# Substitutions at the interface of a nanobody and an EthD family reductase

The target is an EthD family reductase from Actinomycetota, or possibly one domain of it.

Target sequence: MSKEPQTFAKWVVIWNLPPDTDVEAWEEWYWGHHVPLAIKMPGQVKYTVSKVEHVMYGAGYYRIAEQFFPDMDTLLASINSPEGKAVADDAGEFVVDLQLLASVETDVALDN

Starting nanobody: EVQLVESGGGLVQAGGSLRLSCVASGIAVEDHLLAWYRQPPGNERDWVATIWGGLKIYADSVKGRFTVSRDNAKNTLYLQMNSLEPEDTATYYCWDFSSNIWGQGTLVTVSS

Structure prediction before any mutation:
């Protein structure tokens, strides 16, 4: 029987690319410029980015970014920090269909 | 301690323009993720626009017609509404993400 599961606050960002975007140039900017800014956001304990390979049904998105914080107060302070504002400024018009979510993440123990 | 007060609503003919204001106290509008929502008569509250740093995002139904902005010296969030349609009739609210505080709302009525 699992002991108390660990929980985190999670900032989730989901987006598409604008029409006619040069995908290789966008990825070069993303990894070379945007991600280094996002790393500096205070208080995060984990940061993952993913690229959607297949849309099986429903609205499609290009990428998902997830930043994990010990609690919601830490997440909120990070979003309102100068570093958070720098990330928002850098995104500018490089993304469309943007979704911004703050959620609570609970690790579910797996039977191994 | 956080307060948001909307104003600028009123009756306007279709095709017209209005600018809504949301005066904040207890927070600095420059530092916060802020949004406009609207509640059409007899319906649920719908998201309209979000501002976070330099990032501005809009619901599809208002894109190209509405502009969110802020005046940091007046600690005020704005919603400029152009090319108004009868479907834009609603009570408009501003919202602060980190405090989860809503304003009291300002009514916009667009006549055909």
């Amino acid at each position: 029987m699992s002991k108390e599961p660990q929980t985190f606050a999670k900032w989730v960002v989901i987006w598409n690319l604008p029409p006619d975007t040069d995908v290789e140039a966008w990825e070069e900017w993303y990894w070379g410029h945007h991600v280094p800014l996002a790393i500096k956001m205070p208080g995060q304990v984990k940061y993952t980015v993913s690229k959607v390979e297949h849309v099986m049904y429903g609205a499609g998105y290009y990428r998902i970014a997830e930043q994990f914080f010990p609690d919601m107060d830490t997440l909120l302070a990070s979003i309102n920090s100068p570093e958070g504002k720098a990330v928002a400024d850098d995104a500018g018009e490089f993304v469309v269909d943007l979704q911004l979510l703050a959620s609570v993440e609970t690790d579910v123990a797996l039977d191994n | 301690e956080v307060q948001l007060v909307e104003s600028g609503g009123g009756l306007v003919q279709a095709g017209g323009s209005l600018r809504l204001s949301c005066v904040a106290s207890g927070i600095a509008v420059e530092d916060h993720l802020l949004a406009w929502y609207r509640q059409p008569p007899g319906n649920e509250r719908d998201w309209v626009a979000t501002i976070w740093g330099g990032l501005k995002i809009y619901a599809d139904s208002v894109k190209g017609r509405f502009t969110v902005s802020r005046d940091n010296a007046k600690n005020t969030l704005y919603l400029q509404m152009n090319s108004l349609e009868p479907e834009d009739t609603a009570t408009y609210y501003c919202w602060d993400f980190s405090s989860n505080i809503w304003g009291q709302g300002t009514l916009v009525t667009v006549s055909s």

The site combines a largely helical stretch of the target, from Leu76 to about Gly92, with nearby Trp11, Leu98 and Leu100. Much of it is nonpolar, but Asn80, Lys85 and Asp89 supply polar groups. Nanobody residues are numbered sequentially along the chain. All structures and effects described here come from computation, not experiment. Each step is compared with the template, the best design up to that point.

## H32N

H32N in CDR1 leaves the ranking essentially unchanged. Asparagine rests against target Asn80 as histidine does, suggesting that the ring is dispensable, although binder Ser98 loses touch with target Leu76. The starting design remains the template.

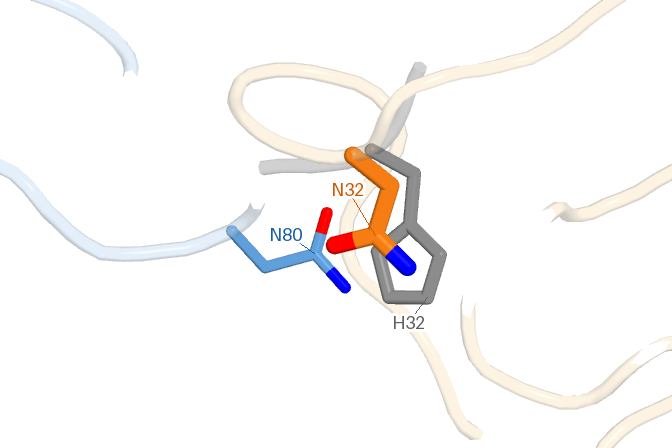
H32N beside target Asn80, with the old side chain gray, the new one orange and target residues blue. Here and below, any dashes link polar atoms that lie close in one sampled model; the text goes by what most predictions agree on, which may be fewer bonds.

## W52V

W52V is predicted to destabilize the complex severely. Trp52 of CDR2 lies against target Trp11, Ile79, Gly84 and Ala88 and hydrogen-bonds to the Ile79 backbone. Valine can neither span this surface nor donate a side-chain hydrogen bond, which probably explains why the variant cannot be placed reliably.

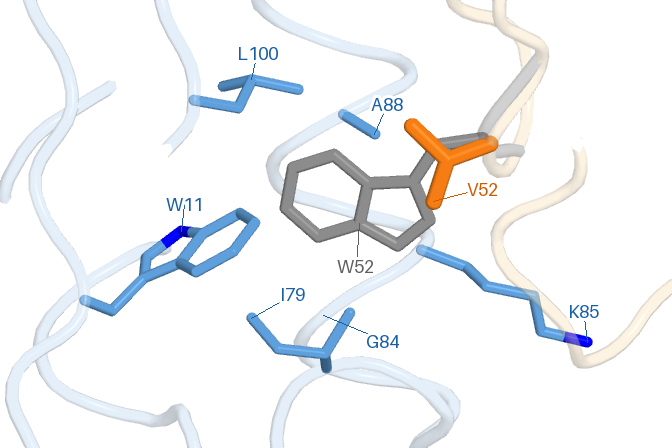
W52V overlaid on the template's pose, with target Trp11, Ile79, Gly84, Ala88 and Leu100.

## D31I

With D31I, the design ranks higher. Binder Asp31 only grazes target Asn80 and Lys85, whereas isoleucine settles against Asn80 and Ser81, and binder Glu30 now meets Lys85. A nonpolar side chain may fit here more closely and cost less to dehydrate than a carboxylate. This variant becomes the template.

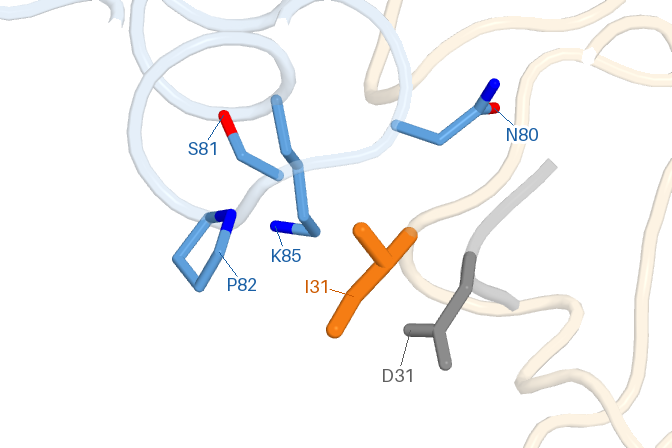
D31I with target Asn80, Ser81, Pro82 and Lys85.

## L55R

L55R comes out far behind in the prediction. Binder Leu55 occupies a nonpolar patch formed by target Ala88, Ala91, Gly92 and Leu98. Arginine yields no dependable binding mode, plausibly because it is too long and its charge is poorly accommodated there.

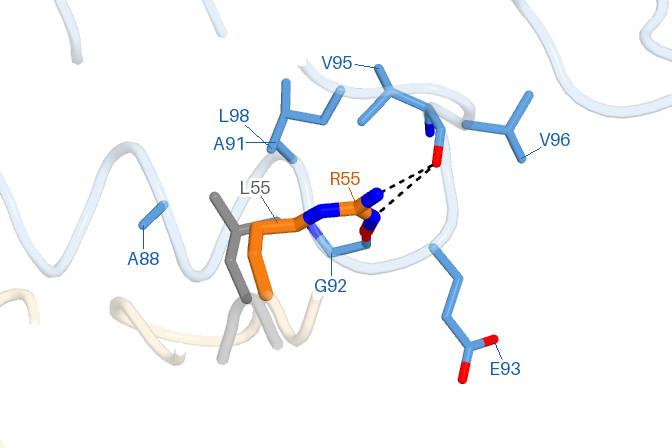
L55R near target Ala88, Ala91, Gly92, Glu93 and Leu98.

## E30T

E30T is less likely to bind, by the model. Binder Glu30 lies along target Lys85, which threonine scarcely reaches. The loss of length, and perhaps of a complementary charge, would account for the result, and glutamate stays.

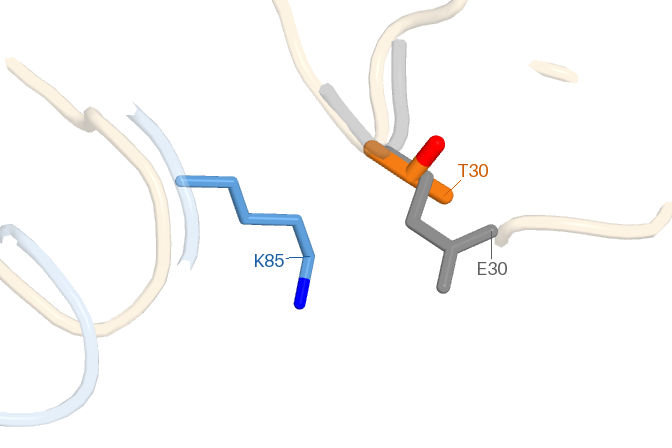
E30T opposite target Lys85.

## S98T

S98T in CDR3 ranks about level with the template. Threonine preserves serine's contact with target Leu76 and its hydrogen bond to Asn80, while fitting less closely against Asn80. The added methyl group brings no evident benefit, so serine is retained.

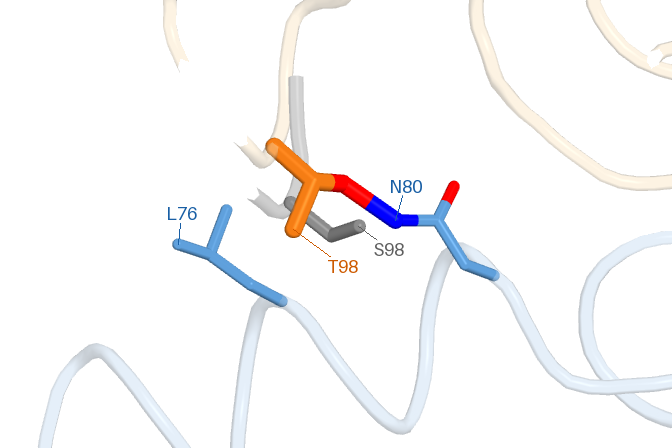
S98T with target Leu76 and Asn80.

## G53R + L55F

G53R + L55F ranks much lower, and its position on the target is uncertain. Binder Gly53 sits at the fringe of target Lys85, Ala88 and Asp89, where arginine may lack room. Phenylalanine keeps binder position 55 nonpolar but may be too broad for the patch around Ala88. Either substitution could be responsible.

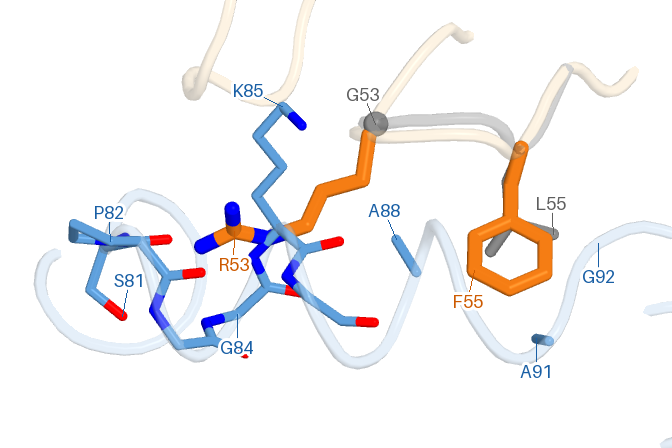
G53R + L55F overlaid on the template's pose, near target Lys85, Ala88, Ala91 and Gly92.

## W52L + G54Y

For G54Y paired with W52L, the prediction is a strongly destabilized complex without a well-defined geometry. Leucine lacks the broad face of binder Trp52 and its hydrogen bond to target Ile79. Tyrosine may also disturb the turn in which the backbone of binder Gly54 bonds to target Asp89. The two effects cannot be separated.

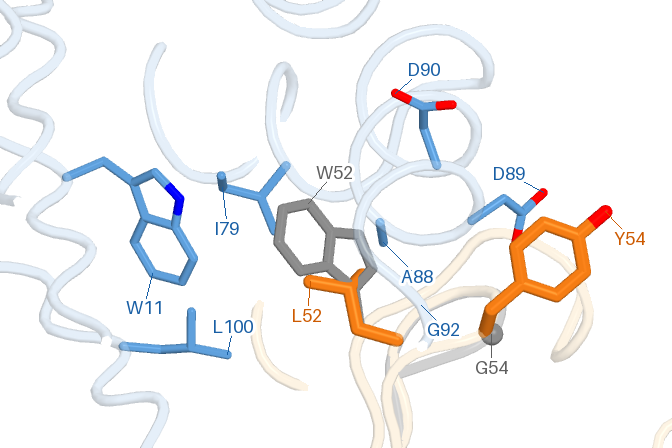
W52L + G54Y overlaid on the template's pose, with target Trp11, Ile79, Ala88, Asp89 and Leu100.

## W52I + S98T

W52I + S98T is far less likely to bind, by the model, which finds no convincing placement for it. Since S98T alone is neutral on this template, W52I is the probable cause. Valine, leucine and isoleucine have each now appeared at binder position 52 in a much poorer variant, suggesting that hydrophobicity cannot replace the indole's shape and hydrogen bond.

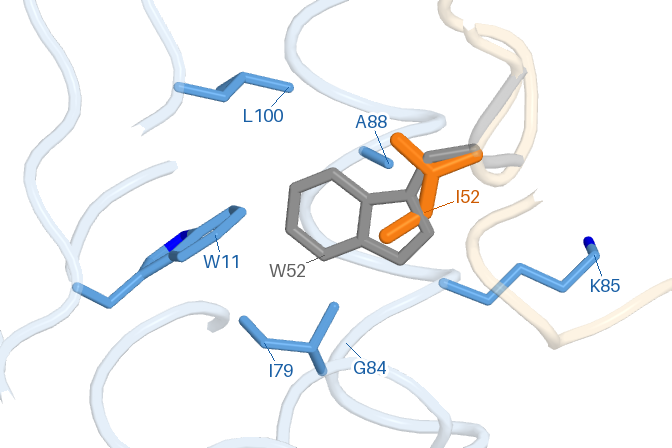
W52I overlaid on the template's pose, with target Trp11, Ile79, Gly84, Ala88 and Leu100.

## L33N

A large predicted destabilization follows L33N. The backbone hydrogen bond from binder position 33 to target Asn80 survives, but leucine's contacts with target Trp11 and Ile79 disappear. A polar amide is evidently a poor partner for these hydrophobic groups, and leucine stays.

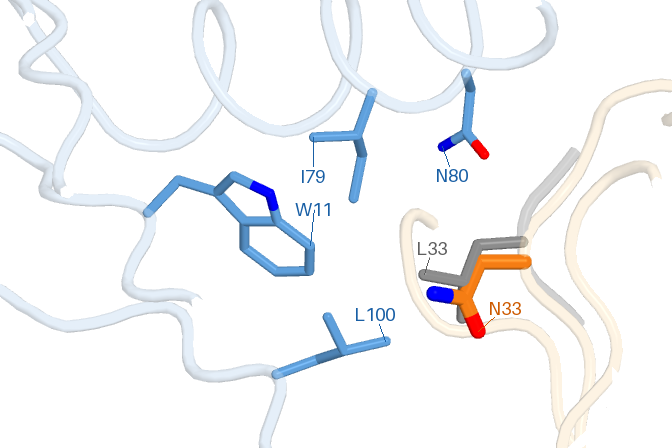
L33N with target Trp11, Ile79, Asn80 and Leu100.

## H32N + I57L

H32N + I57L comes out ahead in the prediction. The partners are unchanged: binder residue 32 meets target Asn80, and residue 57 meets target Leu98 and Leu100. The earlier neutrality of H32N hints that leucine fits this nonpolar surface better than isoleucine, but that comparison used a different template and I57L is not tested alone. Both substitutions are carried forward.

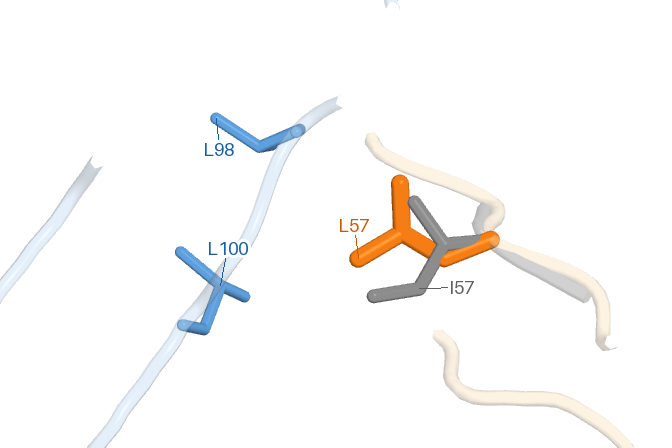
I57L against target Leu98 and Leu100.

## F97L

F97L is predicted to stabilize the complex. Binder Phe97 touches target Trp11, Leu75, Leu76, Ile79 and Ala102, while leucine keeps only Leu76. The contacts therefore do not explain the gain, though they show that touching more of the target need not raise a design's rank. Leu97 enters the template.

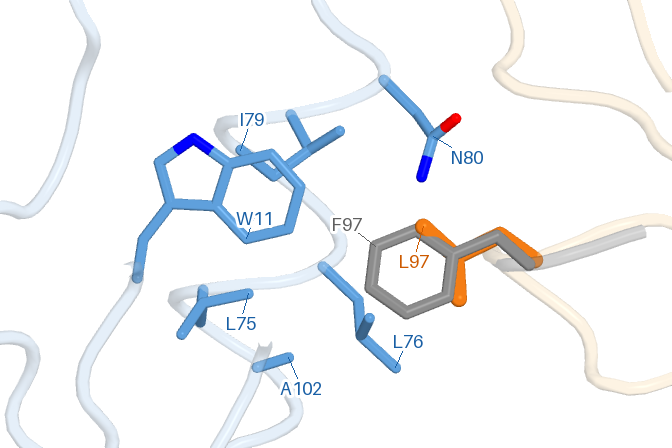
F97L among target Trp11, Leu75, Leu76, Ile79, Asn80 and Ala102.

## L97V + S98H

The prediction hardly distinguishes L97V + S98H from the template. Valine only skims target Leu76 and Asn80, and binder Leu33 loses target Ile79. Histidine, however, extends beyond serine's contact with Asn80 to reach target Leu76 and Ala77. Gains and losses may cancel, and neither substitution is kept.

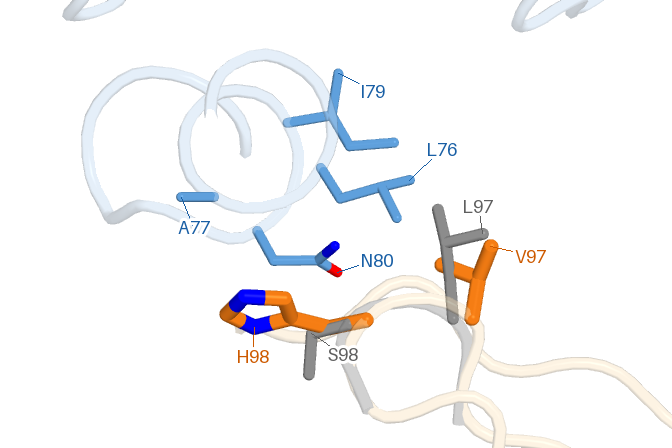
L97V + S98H with target Leu76, Ala77, Ile79 and Asn80.

## S98P

S98P ranks lower. Proline still touches target Asn80, but binder Leu33 parts from target Ile79. That contact also vanishes in the preceding, neutral variant, so it is an incomplete explanation. Proline's restriction of the CDR3 backbone may be what matters.

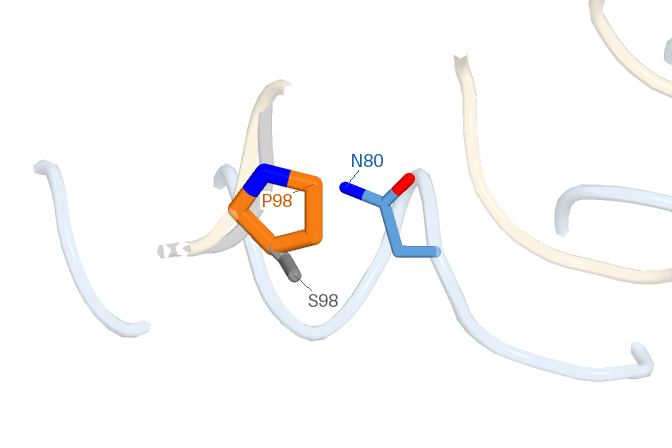
S98P beside target Asn80.

## I31D + L97F

I31D + L97F falls far behind in the prediction and cannot be positioned with confidence. Both substitutions restore starting residues, giving up binder Ile31 against target Asn80 and Ser81 and binder Leu97 against target Leu76. The result agrees with the earlier gains from D31I and F97L, without showing which reversal costs more.

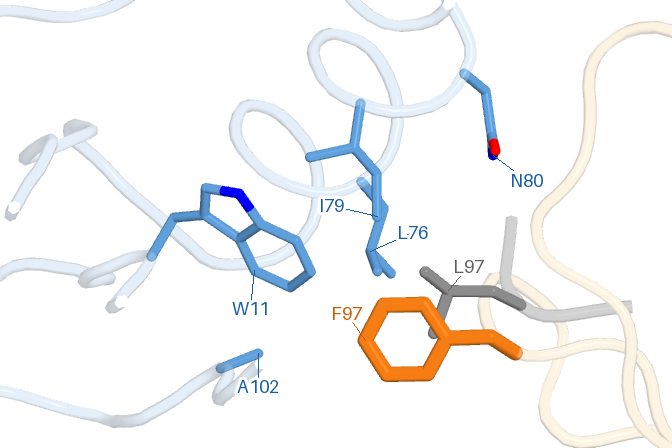
L97F with target Trp11, Leu76, Ile79, Asn80 and Ala102.

## L33V

By the model, L33V is less likely to bind. Valine keeps the contact with target Ile79 and the backbone hydrogen bond to Asn80, and also leans against Asn80, so no lost partner explains the decline. The penalty is milder than that of asparagine on an earlier template, suggesting that nonpolar character helps and that leucine's shape suits best.

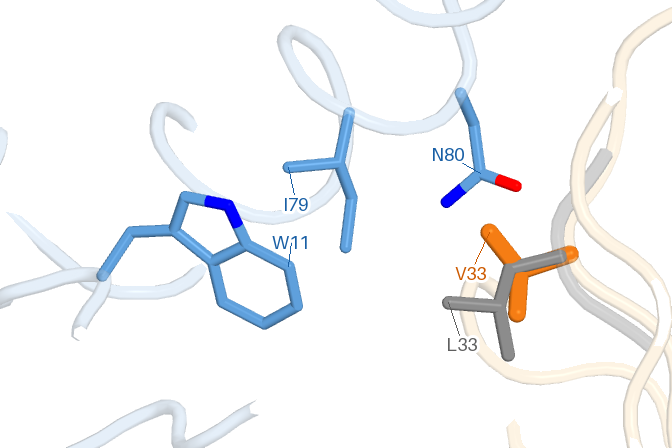
L33V with target Trp11, Ile79 and Asn80.

## N32Y + L97Y

N32Y + L97Y ranks higher and becomes the template. Binder Tyr32 keeps the contact with target Asn80, perhaps offering its amide a broader face, while binder Tyr97 only brushes target Leu76. Nearby, binder Ile31 gains target Lys85, and binder Ser98 shifts from Asn80 to Leu76. The advantage may lie in this rearrangement and cannot be assigned to either tyrosine.

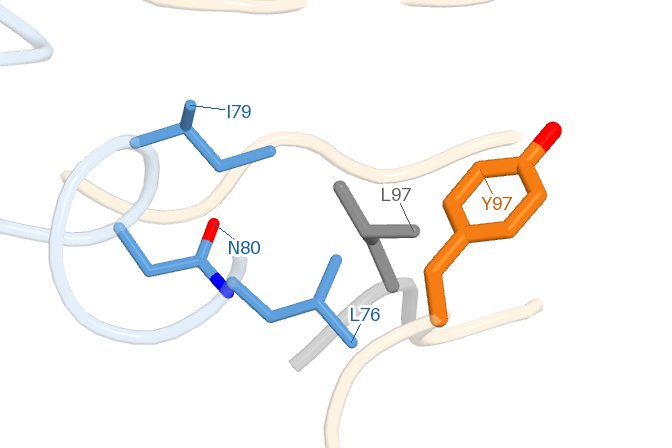
L97Y with target Leu76, Ile79 and Asn80.

## The resulting design

The best design overall carries D31I + H32Y + I57L + F97Y. It ranks far above the starting nanobody, and its interface is predicted with confidence.

Final sequence: EVQLVESGGGLVQAGGSLRLSCVASGIAVEIYLLAWYRQPPGNERDWVATIWGGLKLYADSVKGRFTVSRDNAKNTLYLQMNSLEPEDTATYYCWDYSSNIWGQGTLVTVSS

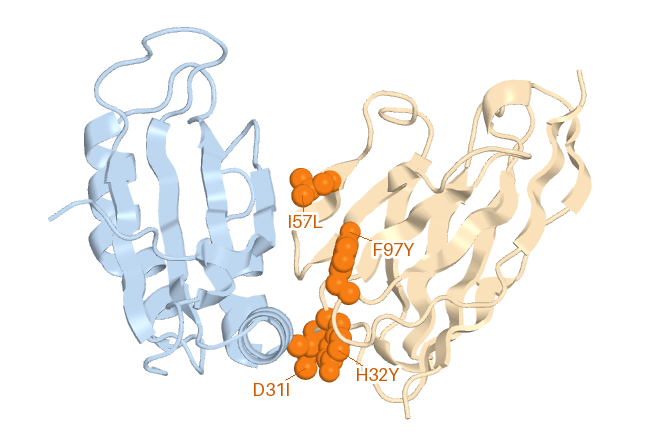
The whole final complex, with the target pale blue, the binder pale orange and side chains that differ from the start as orange spheres.

## What the target asks of a binder

The predictions favor an interface built around binder Trp52, which covers target Trp11, Ile79, Gly84, Ala88 and Leu100 and hydrogen-bonds to the Ile79 backbone. Leucines suit the surrounding nonpolar surface: binder position 33 against target Ile79, position 55 against Ala88 and Leu98, and position 57 against Leu98 and Leu100. Backbone hydrogen bonds from binder Leu33 to target Asn80 and from binder Gly54 to target Asp89 complete this core.

At the edge, the model prefers isoleucine to aspartate at binder position 31, and glutamate to threonine at position 30. Binder positions 32, 97 and 98 are more tolerant. The best design has tyrosine at the first two, supported only as a pair, and serine at the third.

The predictions argue against aliphatic replacements for binder Trp52, asparagine or valine at 33, arginine at 55 and proline at 98. Binder Gly53 and Gly54 are best left small, although bulky residues there are tested only alongside other substitutions.